Researcher: A phenylalanine on a target helix lies against the binder's first helix. The target is a bacterial SCP2 domain-containing protein: MSNEIRYLSLDWINALTAEVAASEHMRDVAEHHSIGVTQIVSDGPEGDVTYHLVVGDGEAAFGAGPADPEHVKMEQSWKTAVDVATGELNAQEAFINGHIRLFGDQQKLLDSQPVFGALDAVFASVRDRTVYE

The starting minibinder has 75 residues: KWKLLRGIPSMGALKYVAGAVRALREGKTEEEIVEILRREFKDDIKTEEDYEDFLEMAEAVVEKKREFMERLRNQ

Modeller: That is the target's F95. All structures here are models, and each effect on binding comes from a computed score, not an experiment. Substituted positions are the binder's, and the partners they touch are the target's.

Researcher: The first trial is R to W at position 22, in helix 1. The arginine rests on L110 and hydrogen bonds to its backbone and to Q113. What happens?

Modeller: It ranks far lower than the start, with no reliable placement on the target. Tryptophan probably cannot reproduce arginine's reach and hydrogen bonding.

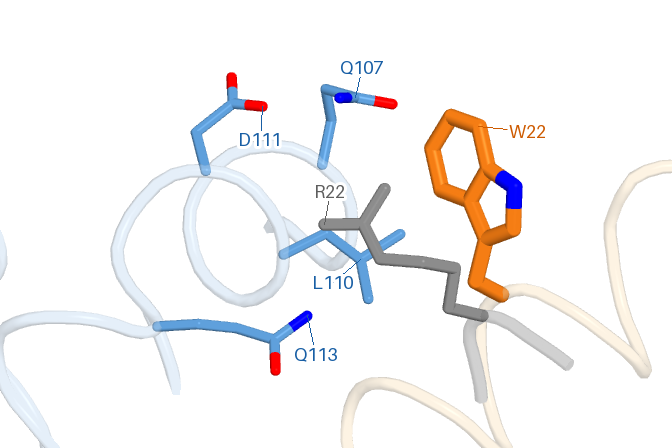
R to W at position 22 near L110 and Q113, with the old side chain gray, the new orange and target residues blue. The close-ups each come from a single predicted structure, whose polar contacts are dashed; the text follows the consensus of the predictions, so the two can differ.

Researcher: And V to L at position 21, which touches F95 and L110?

Modeller: The rank is about the same, so valine stays. Leucine also reaches Q106, which apparently adds little.

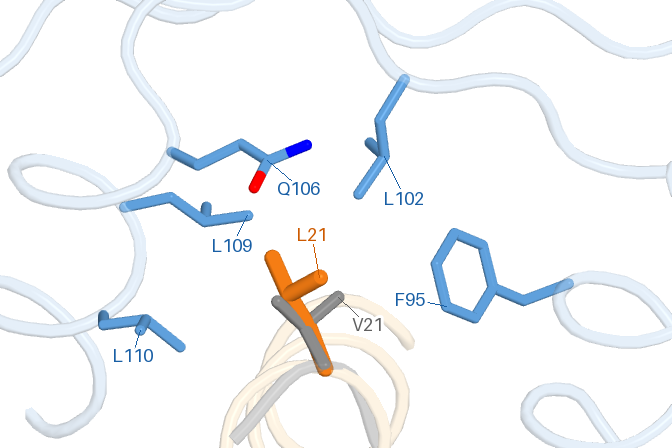
V to L at position 21, beside target F95, Q106 and L110.

Researcher: What about A to I at position 20, also against F95?

Modeller: The predicted effect is positive, making this the running best. Isoleucine spans Q92, F95 and I96, probably filling space that alanine leaves empty. Binder W2 also gains contact with Q92 and I96.

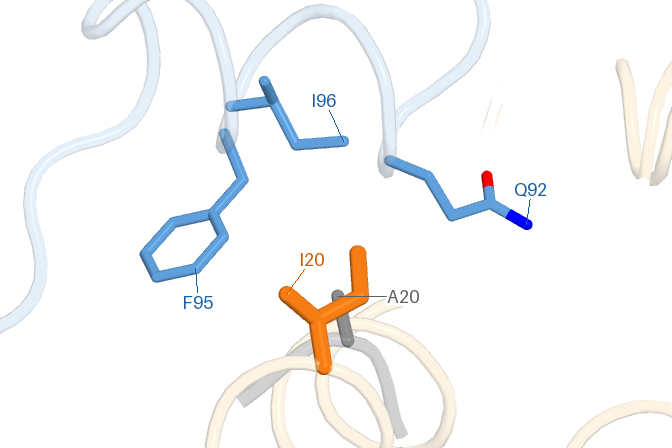
A to I at position 20, with target Q92, F95 and I96.

Researcher: Next is V to I at position 17, another neighbour of F95.

Modeller: It outperforms the running best in silico and is kept. The extra carbon extends contact to I100 and L102, likely burying more nonpolar surface.

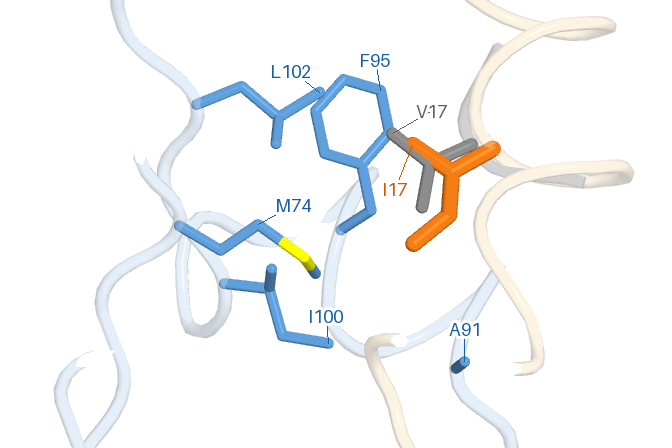
V to I at position 17, among target F95, I100 and L102.

Researcher: How about K to G at position 1, a loop residue that only grazes E93?

Modeller: The predicted effect is neutral, and lysine remains. Glycine grazes E93 too, suggesting this side chain contributes little.

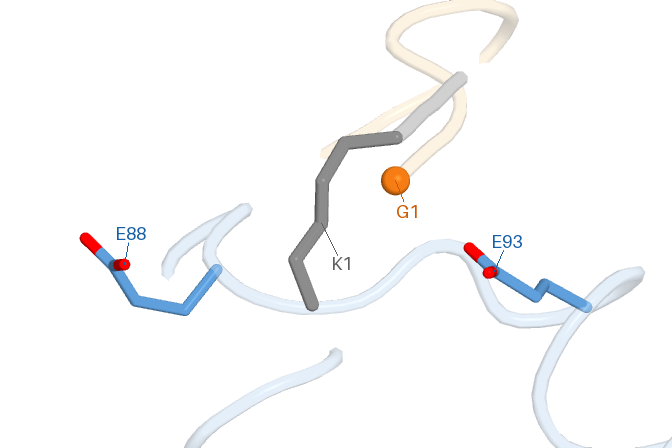
K to G at position 1, near target E88 and E93.

Researcher: And E to Y at position 26, where glutamate brushes L110?

Modeller: It ranks about level and is not kept. Tyrosine hydrogen bonds to Q107, but binder R25 loses its packing against Q106, perhaps cancelling the gain.

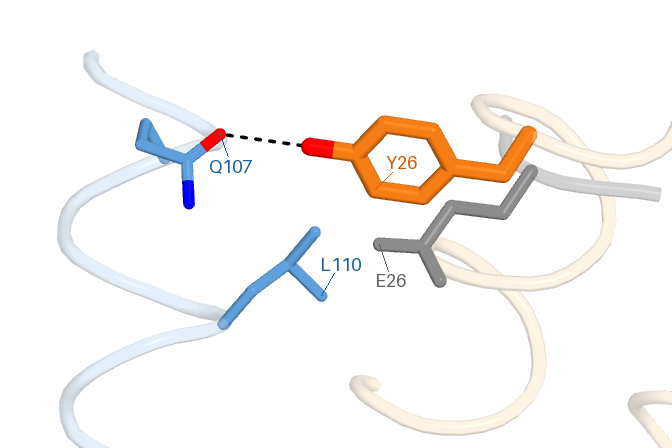
E to Y at position 26, beside target Q107 and L110.

Researcher: In helix 3, take K to Y at position 64. The lysine now scarcely reaches I96.

Modeller: That is inferior by the score, so lysine stays. Tyrosine makes similarly faint contact with I96, and the contacts do not explain the drop.

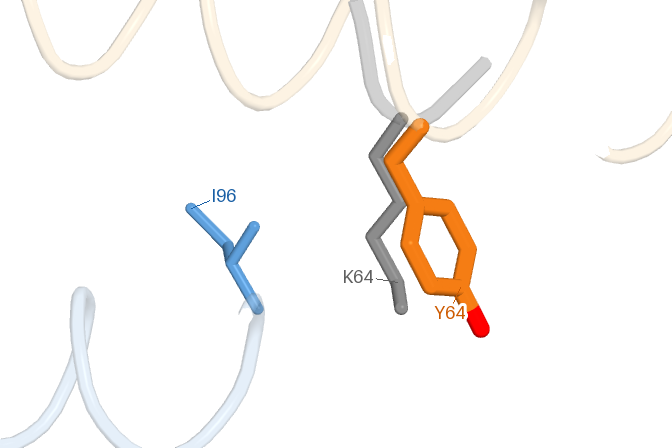
K to Y at position 64, near target I96.

Researcher: What of I to Y at position 20, which covers Q92, F95 and I96?

Modeller: It underperforms by a wide margin in silico. Tyrosine retains only I96, while binder I17 loses L102 and binder A18 loses L109. The ring is probably too bulky for the helix to sit closely.

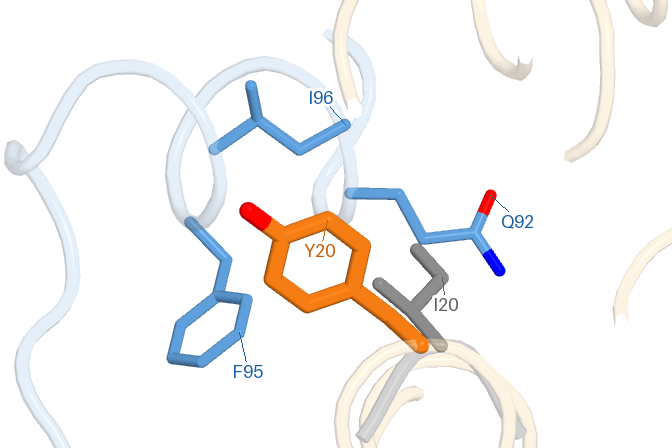
I to Y at position 20, with target Q92, F95 and I96.

Researcher: Then R to K at position 25? The arginine hydrogen bonds to Q106 and Q107.

Modeller: The rank hardly moves, and arginine is retained. Lysine bonds only to Q107, so the link to Q106 seems dispensable.

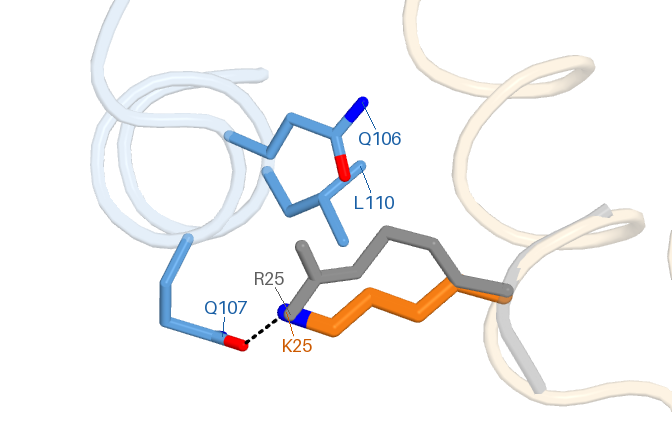
R to K at position 25, beside target Q106 and Q107.

Researcher: How does I to L at position 17 fare? Isoleucine meets F95, I100 and L102.

Modeller: They are comparable by the score, so isoleucine stays. Leucine keeps F95 and trades the others for Q92, apparently an even exchange.

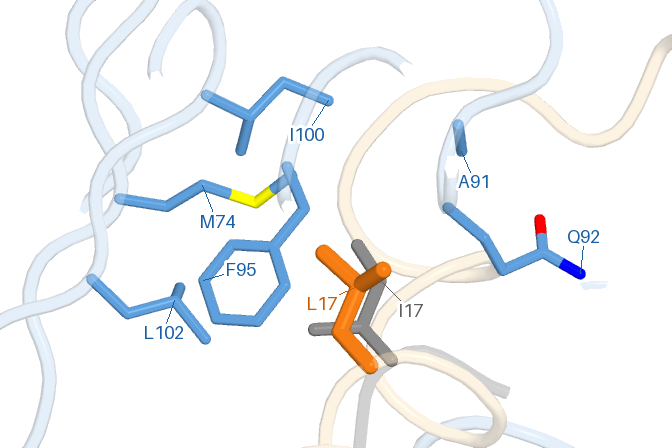
I to L at position 17, among target Q92, F95, I100 and L102.

Researcher: In helix 2 comes E to R at position 40, whose glutamate hydrogen bonds to Q113.

Modeller: This substitution is predicted to destabilize the complex. Arginine still bonds to Q113, but binder K15 and R22 no longer do. Added positive charge may unsettle those basic residues.

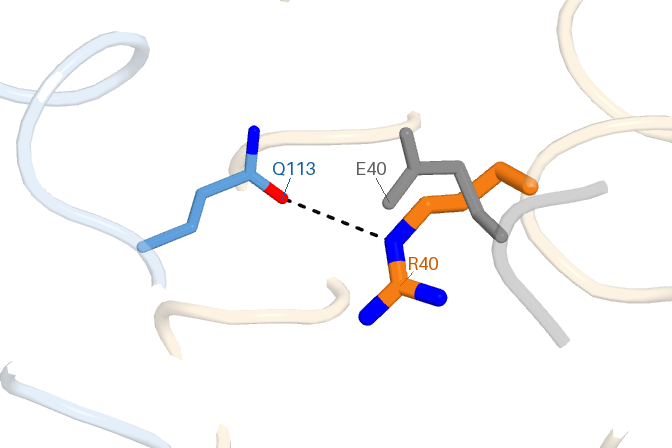
E to R at position 40, beside target Q113.

Researcher: And I to F at position 17, again starting from contacts with F95, I100 and L102?

Modeller: It roughly ties with the running best, which stands. The ring keeps F95 and I100, drops L102 and adds M74 and A91. This pocket seems to accept several nonpolar shapes larger than valine.

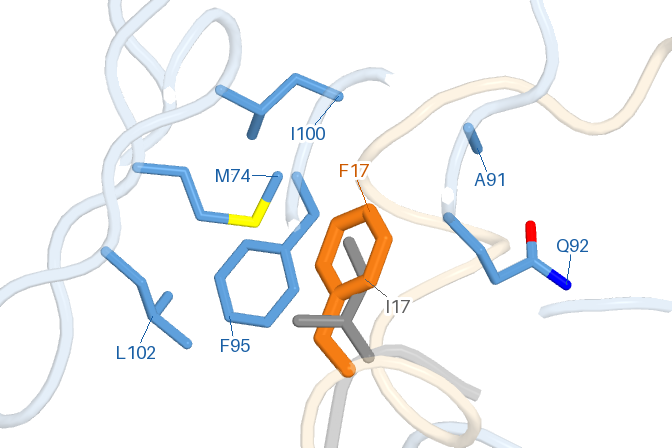
I to F at position 17, among target M74, A91, F95 and I100.

Researcher: What about G to P at position 12, early in helix 1? Glycine skims F116, L119, D120 and F123.

Modeller: It ranks higher and is carried forward. Proline settles against L119, D120 and F123, although binder M11 loses Q39 and F123. The ring likely adds packing and stiffens the helix's first turn, where proline is well tolerated.

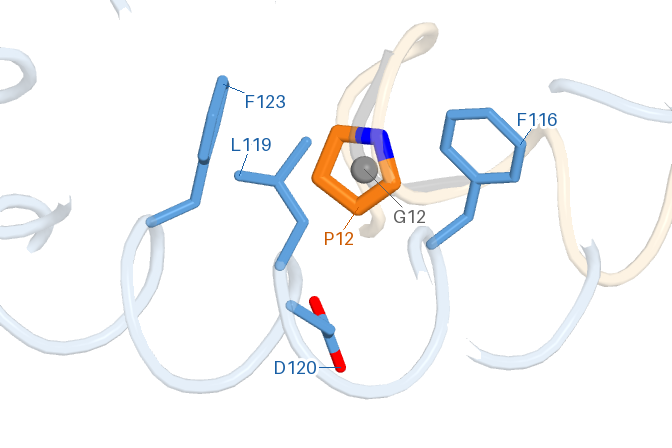
G to P at position 12, with target F116, L119, D120 and F123.

Researcher: Next, A to K at position 18, which sits against L109 and Q113.

Modeller: The predicted effect is negative. Lysine keeps those partners, but binder K15 and R22 lose their hydrogen bonds to Q113, and R22 its bond to the L110 backbone. A long, charged side chain probably crowds them.

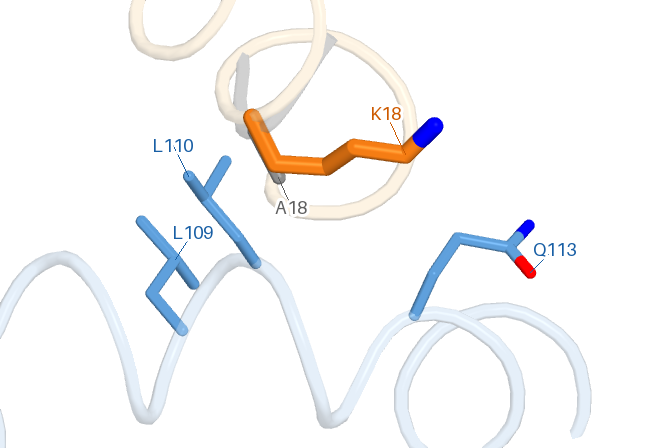
A to K at position 18, near target L109, L110 and Q113.

Researcher: And F to I at position 68, in helix 3? The phenylalanine has no lasting contact with the target.

Modeller: Isoleucine is superior by the score and joins the running best. It lies against F95 and I96, while binder K64 gains a hydrogen bond to N97 and binder R71 one to the F95 backbone. The smaller side chain may let helix 3 approach more closely.

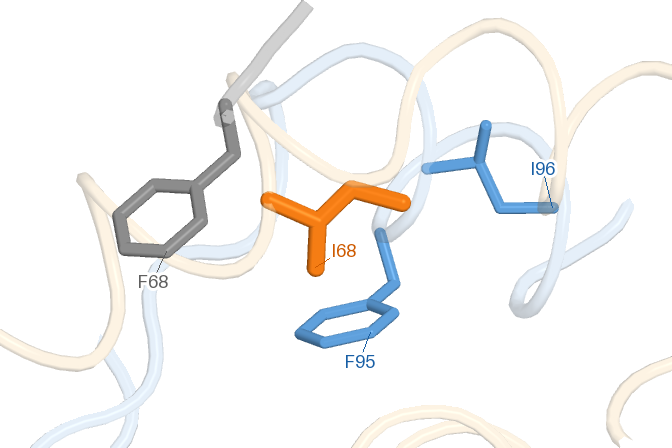
F to I at position 68, near target F95 and I96, with the old binder laid onto the new pose.

Researcher: What does P to G at position 12 do, given proline's contacts with L119, D120 and F123?

Modeller: It underperforms in silico, so proline stays. Glycine merely brushes F116, L119 and F123, supporting the idea that proline's packing and rigidity matter.

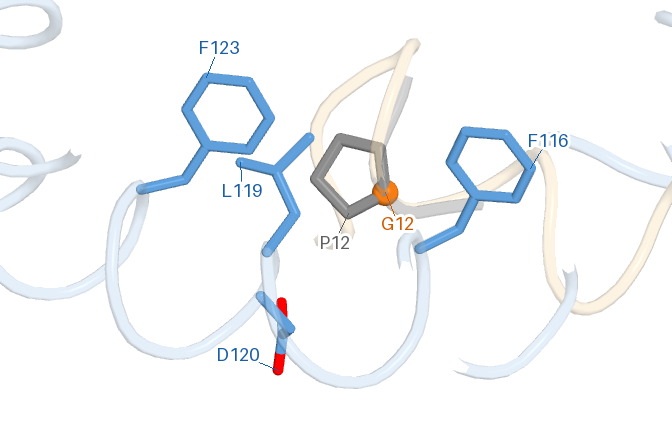
P to G at position 12, with target F116, L119, D120 and F123.

Researcher: Consider L to R at position 14, where leucine meets M74, L109 and F116.

Modeller: It is predicted to destabilize the complex severely, and no dependable bound arrangement emerges. The likely cause is the cost of burying a charge in a nonpolar pocket.

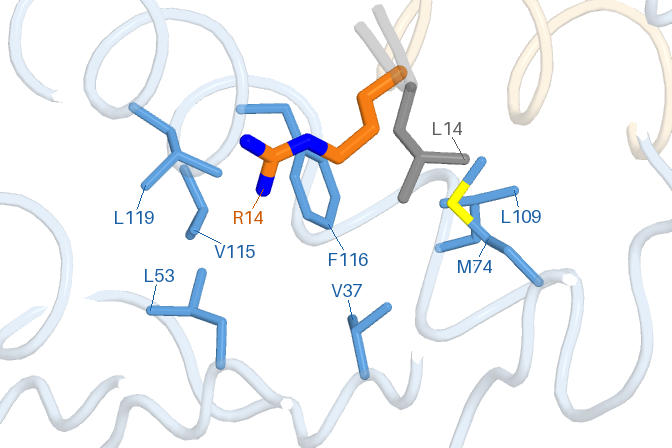
L to R at position 14, near target M74, L109 and F116, with the variant laid onto the earlier design's pose.

Researcher: And K to P at position 42, in helix 2, with no persistent target contact?

Modeller: That ranks far lower. Proline has no steady partner either, but binder F41 loses Q92 and binder P12 loses D120, which instead forms a salt bridge with binder K15. Lacking a backbone amide hydrogen, proline may distort this helix and shift the interface.

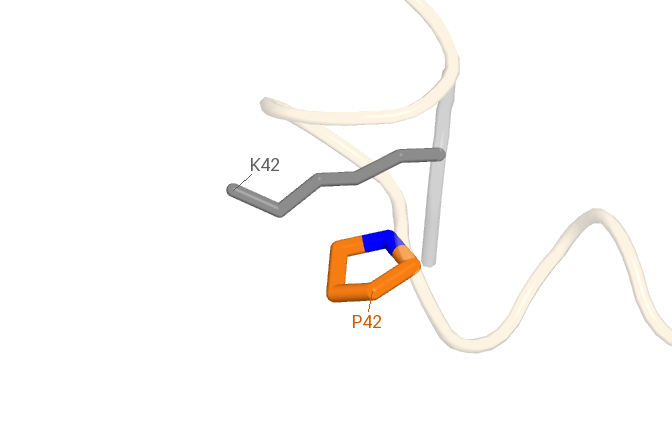
K to P at position 42, with the old binder laid onto the new pose and no target residue close enough to draw.

Researcher: What about M to L at position 57, in helix 3 against Q92?

Modeller: The score is essentially unchanged, and methionine stays. Leucine also touches Q92, and binder A60 picks up I96, so either side chain seems adequate.

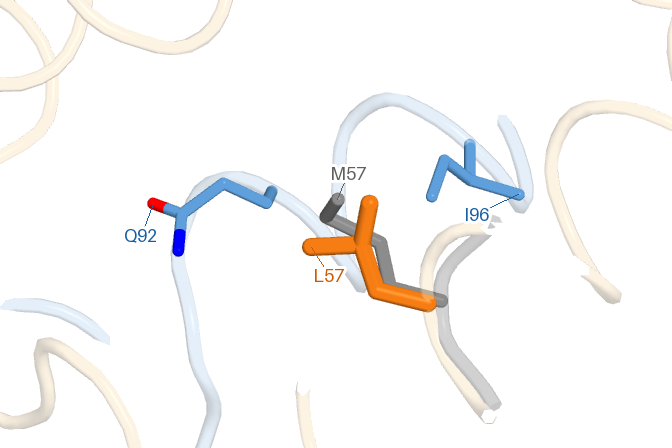
M to L at position 57, near target Q92 and I96.

Researcher: Which design ranks highest overall?

Modeller: The one combining A to I at position 20, V to I at position 17, G to P at position 12 and F to I at position 68. It ranks far higher than the start, with a confidently predicted interface: KWKLLRGIPSMPALKYIAGIVRALREGKTEEEIVEILRREFKDDIKTEEDYEDFLEMAEAVVEKKREIMERLRNQ

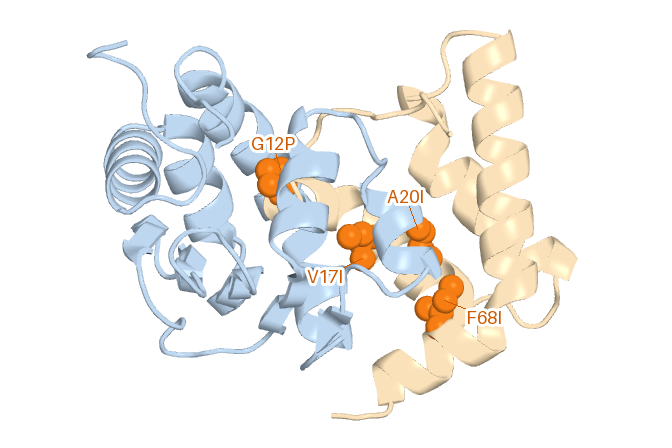
The final complex, with the target pale blue, the binder pale orange and side chains that differ from the start as orange spheres.

Researcher: So what does this target want from a binder?

Modeller: The predictions favor fitted nonpolar side chains around target F95 and I96: isoleucine at binder positions 20 and 68, isoleucine, leucine or phenylalanine at 17, and valine or leucine at 21. They also favor leucine at 14 against target M74, L109 and F116, and proline at 12 against L119 and F123. Around target Q113, they prefer hydrogen bonds from arginine at 22 and glutamate at 40, with a small alanine at 18 leaving room.

They argue against tyrosine at 20 or 64, tryptophan at 22, glycine at 12, long positive side chains at 14, 18 or 40, and proline at 42, even though that position has no steady contact with the target.